# Mutating a minibinder against YbaB

The target is the conserved DNA-binding protein YbaB from Saccharopolyspora.

Target sequence: MAQPSERVQEMMRKFEEQAAQAGRLRERMQEIRGTARSADGSVSVTVAPSGAVLDLQLTAAATRQPHSSLQQSIMTAIREATQDAAQQMDETVTPVLGDRAEQFKSAFNAHTPAAPTAPPAPPRADDDDDFSDGSFLR

Starting binder: DPFSRWKRYLLVIATEAAKELINLIRKAGEGEEDFDEEEEKRIEDLFMLLLVAGIAFEVFSSP

In silico complex, binder last:
């Protein structure tokens, strides 16, 4: 007597709950900001999850460098801020995807067992691009 | 593009999850039986995978 319509209604309710949860996750992901500073602290960068630069701050000390050194420091800080944002995205998404995606990682790798062509996976857990330490951007 | 491997992986997840979800729904319709608990959980997991992969792909792809 578990009527088909009752089972469908229950499943739809669960889908609605999942959609609400996913909406809250979207809000969290959109709020992520990656940050980085140059080694001497003279350059600071903030990026959106997309990699868009939202803020760039230079100290007076930064402007006393040769322009080529300053350019390099800025580009490095941008790359590092992007990596930081990507790591935060990964930390936000991986717990949700983790066990659910595990079989796809294995299947995705199965046709290229030693080849690095499809580091899957959340490109983190295994033979190369190791997300566990924030190497998200390889 | 530092995110292109991530974007490709998310697309693979979304595609494979959608295919498996469709297969489960079709098989249930052909068999005249309700989903058992394991199948229901799998359907819920696939739906969440699709939502999250799509959201993450959108966020990574924004300018």
């Amino acid at each position: 007597m578990a009527q088909p319509s009752e089972r469908v209604q229950e499943m739809m309710r669960k889908f609605e709950e999942q959609a609400a949860q996913a909406g809250r996750l979207r809000e969290r992901m959109q709020e992520i900001r990656g940050t980085a500073r140059s080694a001497d602290g003279s350059v600071s960068v903030t990026v959106a999850p997309s990699g868009a630069v939202l803020d760039l701050q230079l100290t007076a000390a930064a402007t006393r460098q040769p322009h080529s050194s300053l350019q390099q420091s800025i580009m490095t800080a941008i790359r590092e801020a992007t990596q930081d944002a990507a790591q935060q995205m990964d930390e936000t998404v991986t717990p949700v995807l983790g066990d659910r995606a595990e079989q796809f990682k294995s299947a995705f790798n199965a046709h290229t067992p030693a080849a690095p062509t499809a580091p899957p996976a959340p490109p983190r857990a295994d033979d190369d691009d190791d997300f566990s330490d924030g190497s998200f951007l390889r | 593009d530092p995110f292109s491997r991530w974007k490709r992986y998310l697309l693979v997840i979304a595609t494979e999850a959608a295919k498996e979800l469709i297969n489960l729904i079709r098989k249930a319709g052909e068999g005249e039986e309700d989903f058992d608990e394991e199948e229901e959980k799998r359907i819920e997991d696939l739906f969440m995978l699709l939502l999250v992969a799509g959201i993450a792909f959108e966020v990574f792809s924004s300018p």

All structures and binding effects described here are computed predictions, not measurements.

## Variant 1

Q: What happens with Asp34Ile in a binder loop, plus Phe47His and Phe60Leu in helix 2?

A: The modelled interface improves, and this variant becomes the current lead. His47 keeps phenylalanine's contact with target Phe15 and hydrogen-bonds to target Gln18, so a polar ring plausibly suits this partly polar site. Leu60 still meets target Met89, while Ile34 gives up a salt bridge to target Arg7. No mutation can be credited alone.

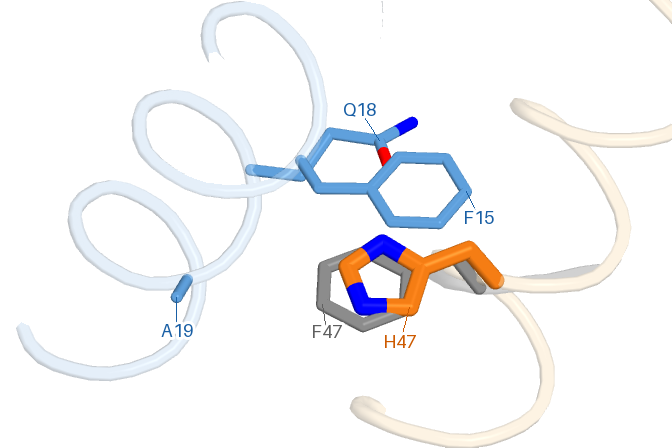
Phe47His is shown near target Phe15, Gln18 and Ala19, with the old side chain gray, the new one orange and target residues blue. In every panel, a dashed line is a polar contact in that particular model; the description keeps to bonds found in a majority of the models.

## Variant 2

Q: How does the current lead respond to Asp36Trp in a loop, with Val52Met and Glu58Gln in helix 2?

A: Computed binding goes down sharply, so none is kept. Uncharged Gln58 cannot maintain the salt bridge to target Arg26. Met52 adds target Val96 to valine's hydrophobic partners, but binder Leu49 loses target Leu97. Trp36 only grazes target Arg7, and its neighbour Phe35 loses its hold on target Arg7 and Met11.

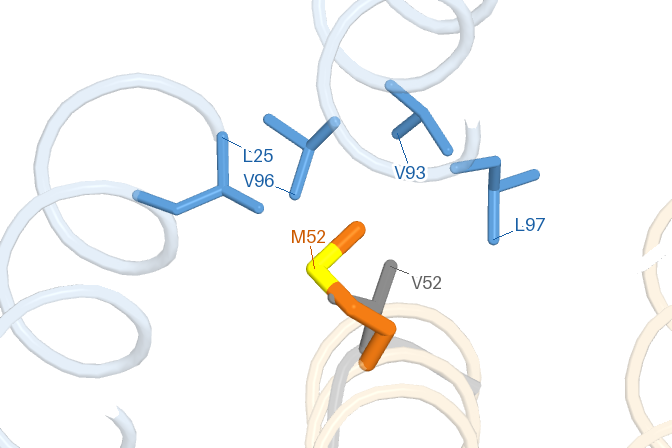
Val52Met is shown with target Leu25, Val93, Val96 and Leu97.

## Variant 3

Q: What follows from Phe3Tyr in the N-terminal loop, with Leu51Pro and Ala56Thr in helix 2?

A: Predicted binding is greatly reduced, and the variant is dropped. It cannot be placed reliably, so its contacts are unknown. In the current lead, Phe3 rests against target Pro49, Ser50, Gly51 and Thr82, Leu51 against target Gln18 and Ala22, and Ala56 against target Met29. Proline lacks the backbone NH a helix needs, making it a plausible culprit.

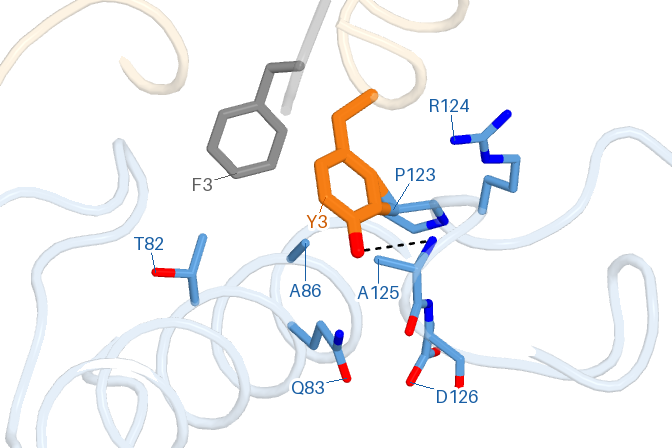
Phe3Tyr is shown with target residues including Thr82, Gln83 and Ala86.

## Variant 4

Q: What do N-terminal Asp1Val, Arg8Met in helix 1 and Ile55Trp in helix 2 do?

A: Predicted binding is essentially unchanged, and the current lead stays. Trp55 retains isoleucine's contacts with target Ala22 and Arg26 but loses Met29, so its extra bulk brings no evident benefit. Binder positions 1 and 8 make at most faint contact before or after.

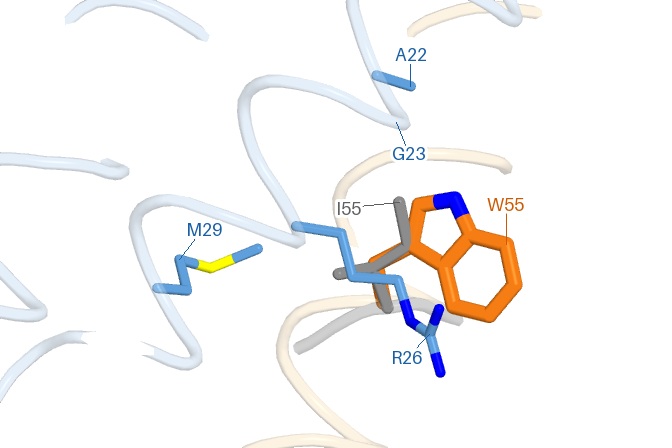
Ile55Trp is shown with target Ala22, Gly23, Arg26 and Met29.

## Variant 5

Q: How does Phe3Met fare alongside the helix 2 mutations Glu40Arg and Leu46Ile?

A: The combination is expected to reduce affinity and is discarded. Arg40 still touches target Met11, but reversing the charge removes the salt bridge to target Arg7. Flexible Met3 only brushes the target loop where the ring lay, and Ile46 loses leucine's contact with target Phe104. Any of these losses could contribute.

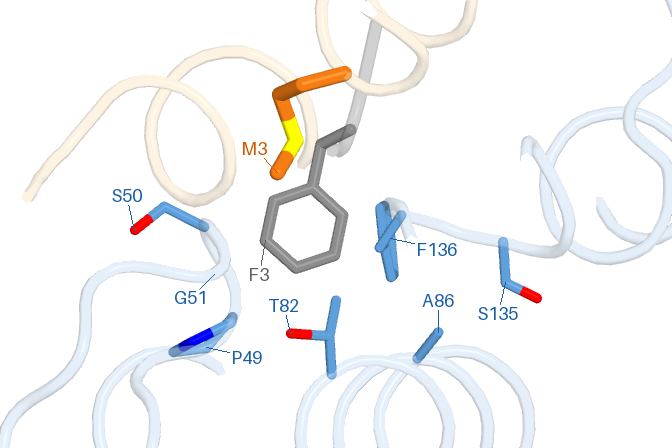
Phe3Met is shown with target residues including Pro49, Ser50, Gly51 and Thr82.

## Variant 6

Q: What is the effect of Ala17Asn in helix 1, with Leu49Pro and Leu51Met in helix 2?

A: The modelled interface deteriorates badly, so the current lead stands. Leu49 touches target Leu97, Arg100, Ala101 and Phe104, whereas Pro49 keeps only Leu97 and probably distorts the helix. The binder shifts, and its Asp45 loses the salt bridge to target Arg100. Asn17 trades target Phe104 for a hydrogen bond to Arg100, and Met51 adds target Ala19, without compensating.

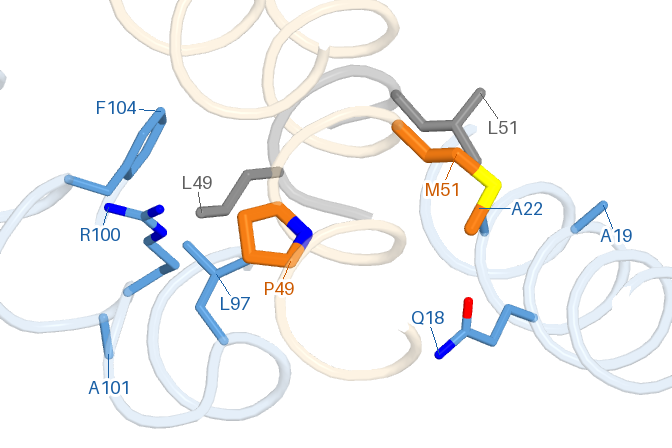
Leu51Met and Leu49Pro are shown with target residues including Gln18, Ala22, Leu97 and Phe104.

## Variant 7

Q: What comes of the loop mutations Phe3Leu and Phe35Pro, with Glu20Gly in helix 1?

A: This variant is predicted to bind worse and is set aside. Leu3 leaves the target's Pro49–Gly51 loop, touching Thr82 and Ala86. Pro35 preserves the backbone hydrogen bond to target Arg7 but loses the ring's hydrophobic contact with Met11. Gly20 gives up only marginal contacts, though glycine may loosen the helix.

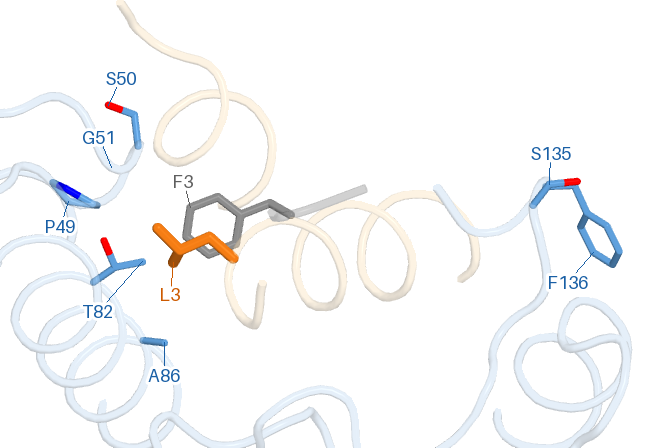
Phe3Leu is shown with target residues including Pro49, Ser50, Thr82 and Ala86.

## Variant 8

Q: How do Ile43Leu, Met48Ile and Ile55Ala, all in helix 2, affect the current lead?

A: Computed binding holds about level, and they are not adopted. Leu43 keeps target Met11 but loses Phe15, Ile48 loses target Gln21, and Ala55 keeps target Arg26 while losing Ala22 and Met29. These lost contacts appear dispensable, although binder Val59's new contact with target Gln30 could offset them.

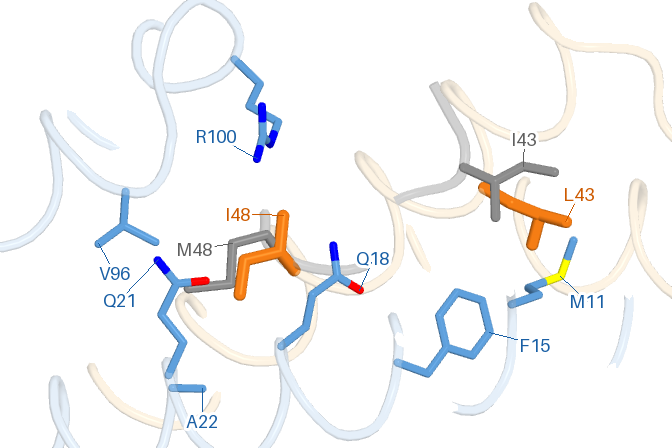
Met48Ile and Ile43Leu are shown with target residues including Met11, Phe15, Gln18 and Arg100.

## Variant 9

Q: What about Tyr9Phe and Val12Glu in helix 1, with Glu44Ile in helix 2?

A: Predicted binding is reduced, and none carries forward. Phe9 moves from target Lys105 and Phe108 to His111. Glu12 puts a charge where valine meets target Phe108, probably a poor match. Ile44 retains contact with target Lys14 and the backbone hydrogen bond to Gln18, but no longer complements the lysine's charge.

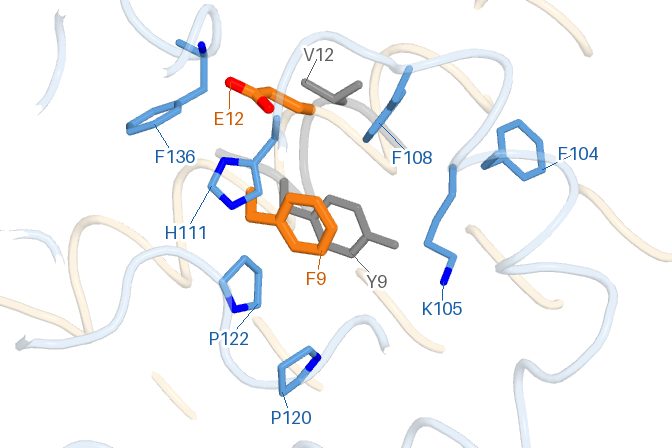
Tyr9Phe and Val12Glu are shown with target residues including Lys105, Phe108 and His111.

## Variant 10

Q: What happens when Phe3Leu accompanies Trp6Arg and Val12Ser in helix 1?

A: Predicted binding is about the same, leaving the current lead in place. The binder shifts, and Arg6 exchanges tryptophan's contacts with target Met89, Asp90 and Pro123 for Ala107 and a hydrogen bond to the Phe108 backbone. Ser12 loses target Phe108, and Leu3 keeps only target Ser50. This end of the binder seems able to settle in different ways.

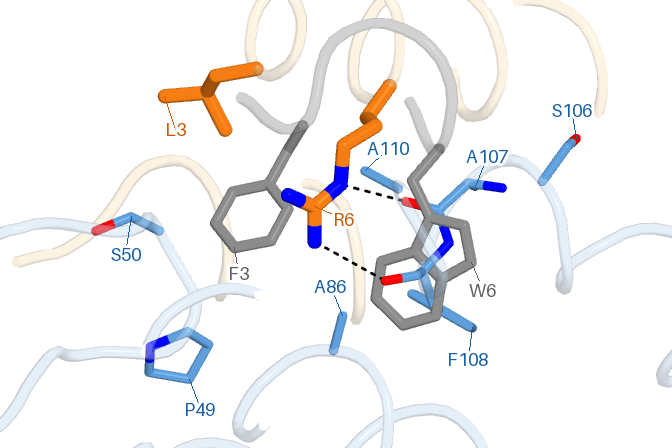
Trp6Arg and Phe3Leu are shown with target residues including Ser50, Ala107 and Phe108.

## Variant 11

Q: Where does Glu16Gln in helix 1 lead, combined with Asp45Ala and Leu51His in helix 2?

A: Computed binding goes down steeply, and the variant is rejected. Ala45 cannot form the salt bridge to target Arg100, and binder Met48 also loses that arginine as the binder moves. More polar than leucine, His51 keeps target Ala22 but loses Gln18. Gln16 leaves target Phe104. The broken charge pair is a likely contributor.

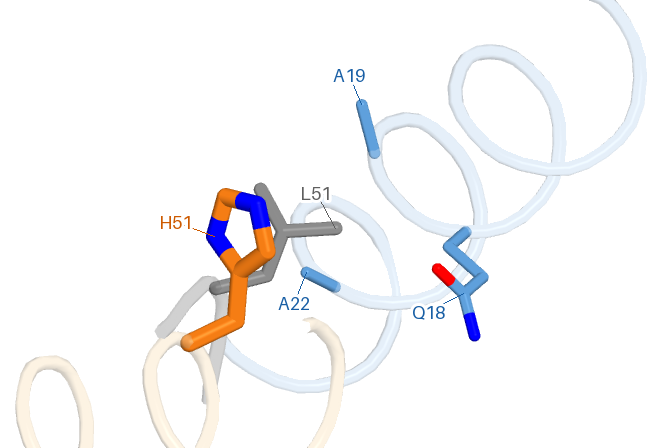
Leu51His is shown with target Gln18, Ala19 and Ala22.

## Variant 12

Q: What results from Glu16Arg in helix 1, with Ile43Gly and Ile55Ala in helix 2?

A: Together they are expected to enhance affinity, and this becomes the current lead. Arg16 leaves target Phe104, Gly43 only skims target Met11 and Phe15, and Ala55 retains just target Arg26. However, the binder repositions, bringing its Leu21 against target Phe15 and its Phe35 against target Arg7 and Val8. Removing bulk may permit this fit, though no mutation is tested alone.

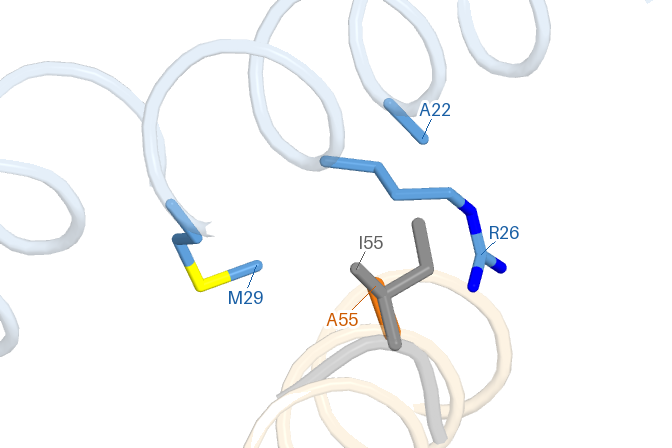
Ile55Ala is shown with target Ala22, Arg26 and Met29.

## Variant 13

Q: How does the current lead take Leu21Phe in helix 1, with Met48Leu and Ala56Val in helix 2?

A: The modelled interface deteriorates markedly, so they are dropped. Phe21 still meets target Phe15, Leu48 still meets target Gln18 and Arg100, and Val56 gains firmer contact with target Met29. These contacts do not explain the decline. Added bulk may cause the accompanying shift, which costs binder Glu40 its packing against target Arg7 and Met11.

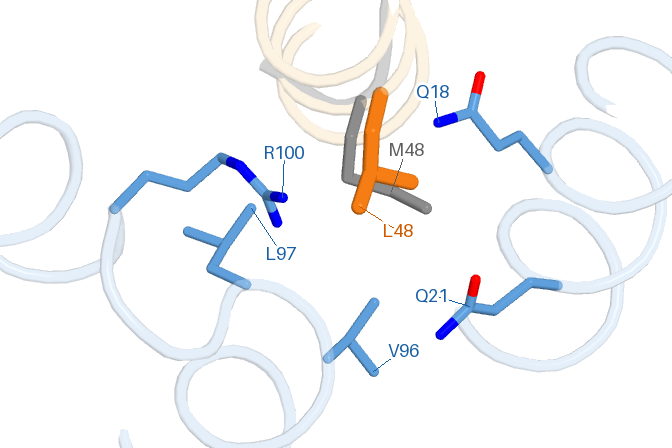
Met48Leu is shown with target residues including Gln18, Gln21 and Arg100.

## Variant 14

Q: What do Glu40Ile, Glu44Met and Asp45Glu do in helix 2?

A: This variant is predicted to bind far worse and is not retained. Ile40 loses the salt bridge to target Arg7. Glu45 loses the one to target Arg100 despite keeping its charge, suggesting that length matters too. Met44 adds target Phe15, but the binder moves, separating its Leu21 from target Phe15 and its Phe35 from target Val8.

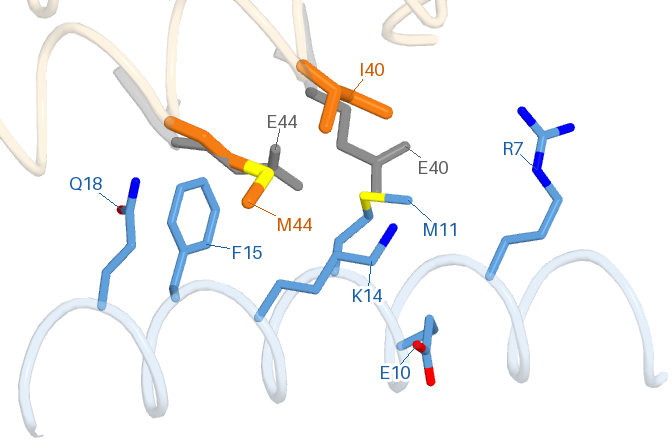
Glu44Met and Glu40Ile are shown with target residues including Arg7, Met11, Lys14 and Phe15.

## Variant 15

Q: What is the outcome of Phe3Leu and Phe35Ile in the loops, with Asn23Arg in helix 1?

A: Computed binding goes down, and the current lead remains. Ile35 loses the ring's contacts with target Arg7, Val8 and Met11, along with the backbone hydrogen bond. The binder shifts, and its Glu40 loses the Arg7 salt bridge, suggesting that the ring steadies this region. Leu3 loses target Thr82, while binder position 23 has no lasting contact either way.

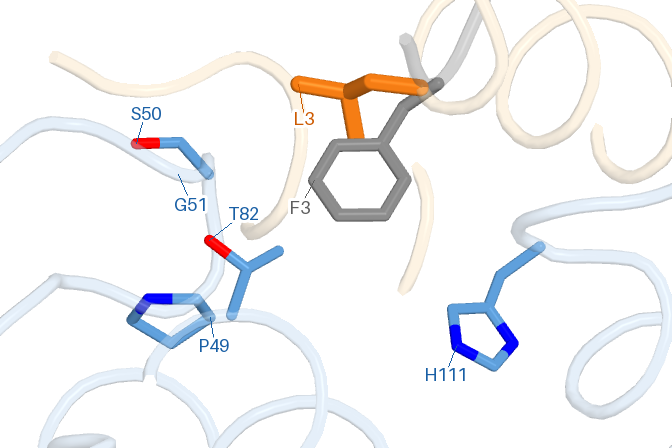
Phe3Leu is shown with target residues including Pro49, Ser50 and Thr82.

## Variant 16

Q: How does N-terminal Pro2Phe fare with Trp6Arg and Asn23Asp in helix 1?

A: Predicted binding is effectively unchanged, so none is adopted. Arg6 swaps tryptophan's contact with target Phe108 for a salt bridge to target Asp90, apparently an even trade. Binder positions 2 and 23 make no persistent contact before or after.

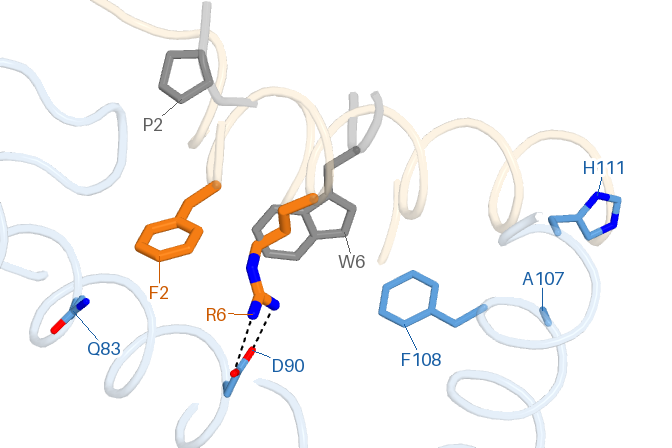
Trp6Arg and Pro2Phe are shown with target residues including Asp90, Ala107 and Phe108.

## Variant 17

Q: What follows from Phe3Tyr, with Leu21Met in helix 1 and Glu37Ile in helix 2?

A: They are expected to reduce affinity substantially and are discarded. Tyr3 trades target Ser50 and Thr82 for Pro49, hydrogen-bonding to its backbone. Met21 loses target Phe15, and Ile37 loses a faint contact with target Arg7. The binder shifts and its Phe35 leaves target Met11, so weaker hydrophobic packing may outweigh the new bond.

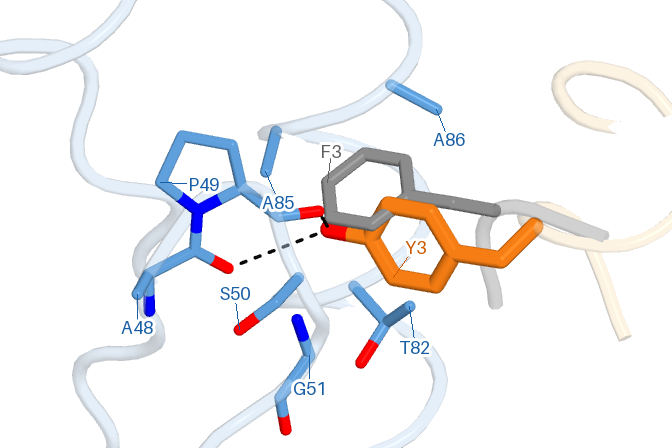
Phe3Tyr is shown near target Pro49, Ser50 and Thr82, with the old binder laid onto the new pose.

## What the target wants

Variant 12 is the best design, carrying Glu16Arg, Asp34Ile, Ile43Gly, Phe47His, Ile55Ala and Phe60Leu. It is predicted to bind far better than the starting binder, with a confidently modelled interface.

Final sequence: DPFSRWKRYLLVIATRAAKELINLIRKAGEGEEIFDEEEEKRGEDLHMLLLVAGAAFEVLSSP

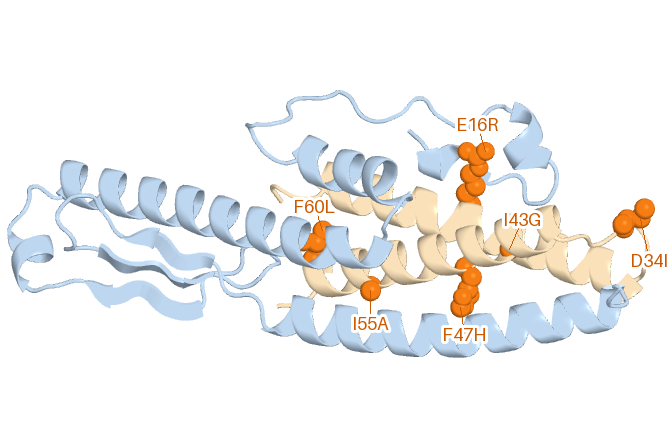
The final complex shows the target in pale blue and the binder in pale orange, with side chains that differ from the start as orange spheres.

Because mutations come in groups, preferences at single positions are inferences. The predictions favor an intact helix 2 with hydrophobic Leu51, Val52 and Val59 along target Ala22, Leu25, Met29, Met89, Val93 and Leu97. They favor acidic binder residues opposite target arginines, with Glu40 at Arg7 and the shorter Asp45 at Arg100. Binder Phe35 suits target Val8 and Met11, binder Leu21 suits target Phe15, and binder His47 offers both a ring for Phe15 and a hydrogen bond to Gln18.

Small side chains work at binder positions 43 and 55, position 6 accepts tryptophan or arginine, and no replacement of Phe3 appears in an improved variant. The predictions argue against proline within helix 2, enlarging Ala56, replacing Phe35, and breaking the salt bridges from Glu40 and Asp45.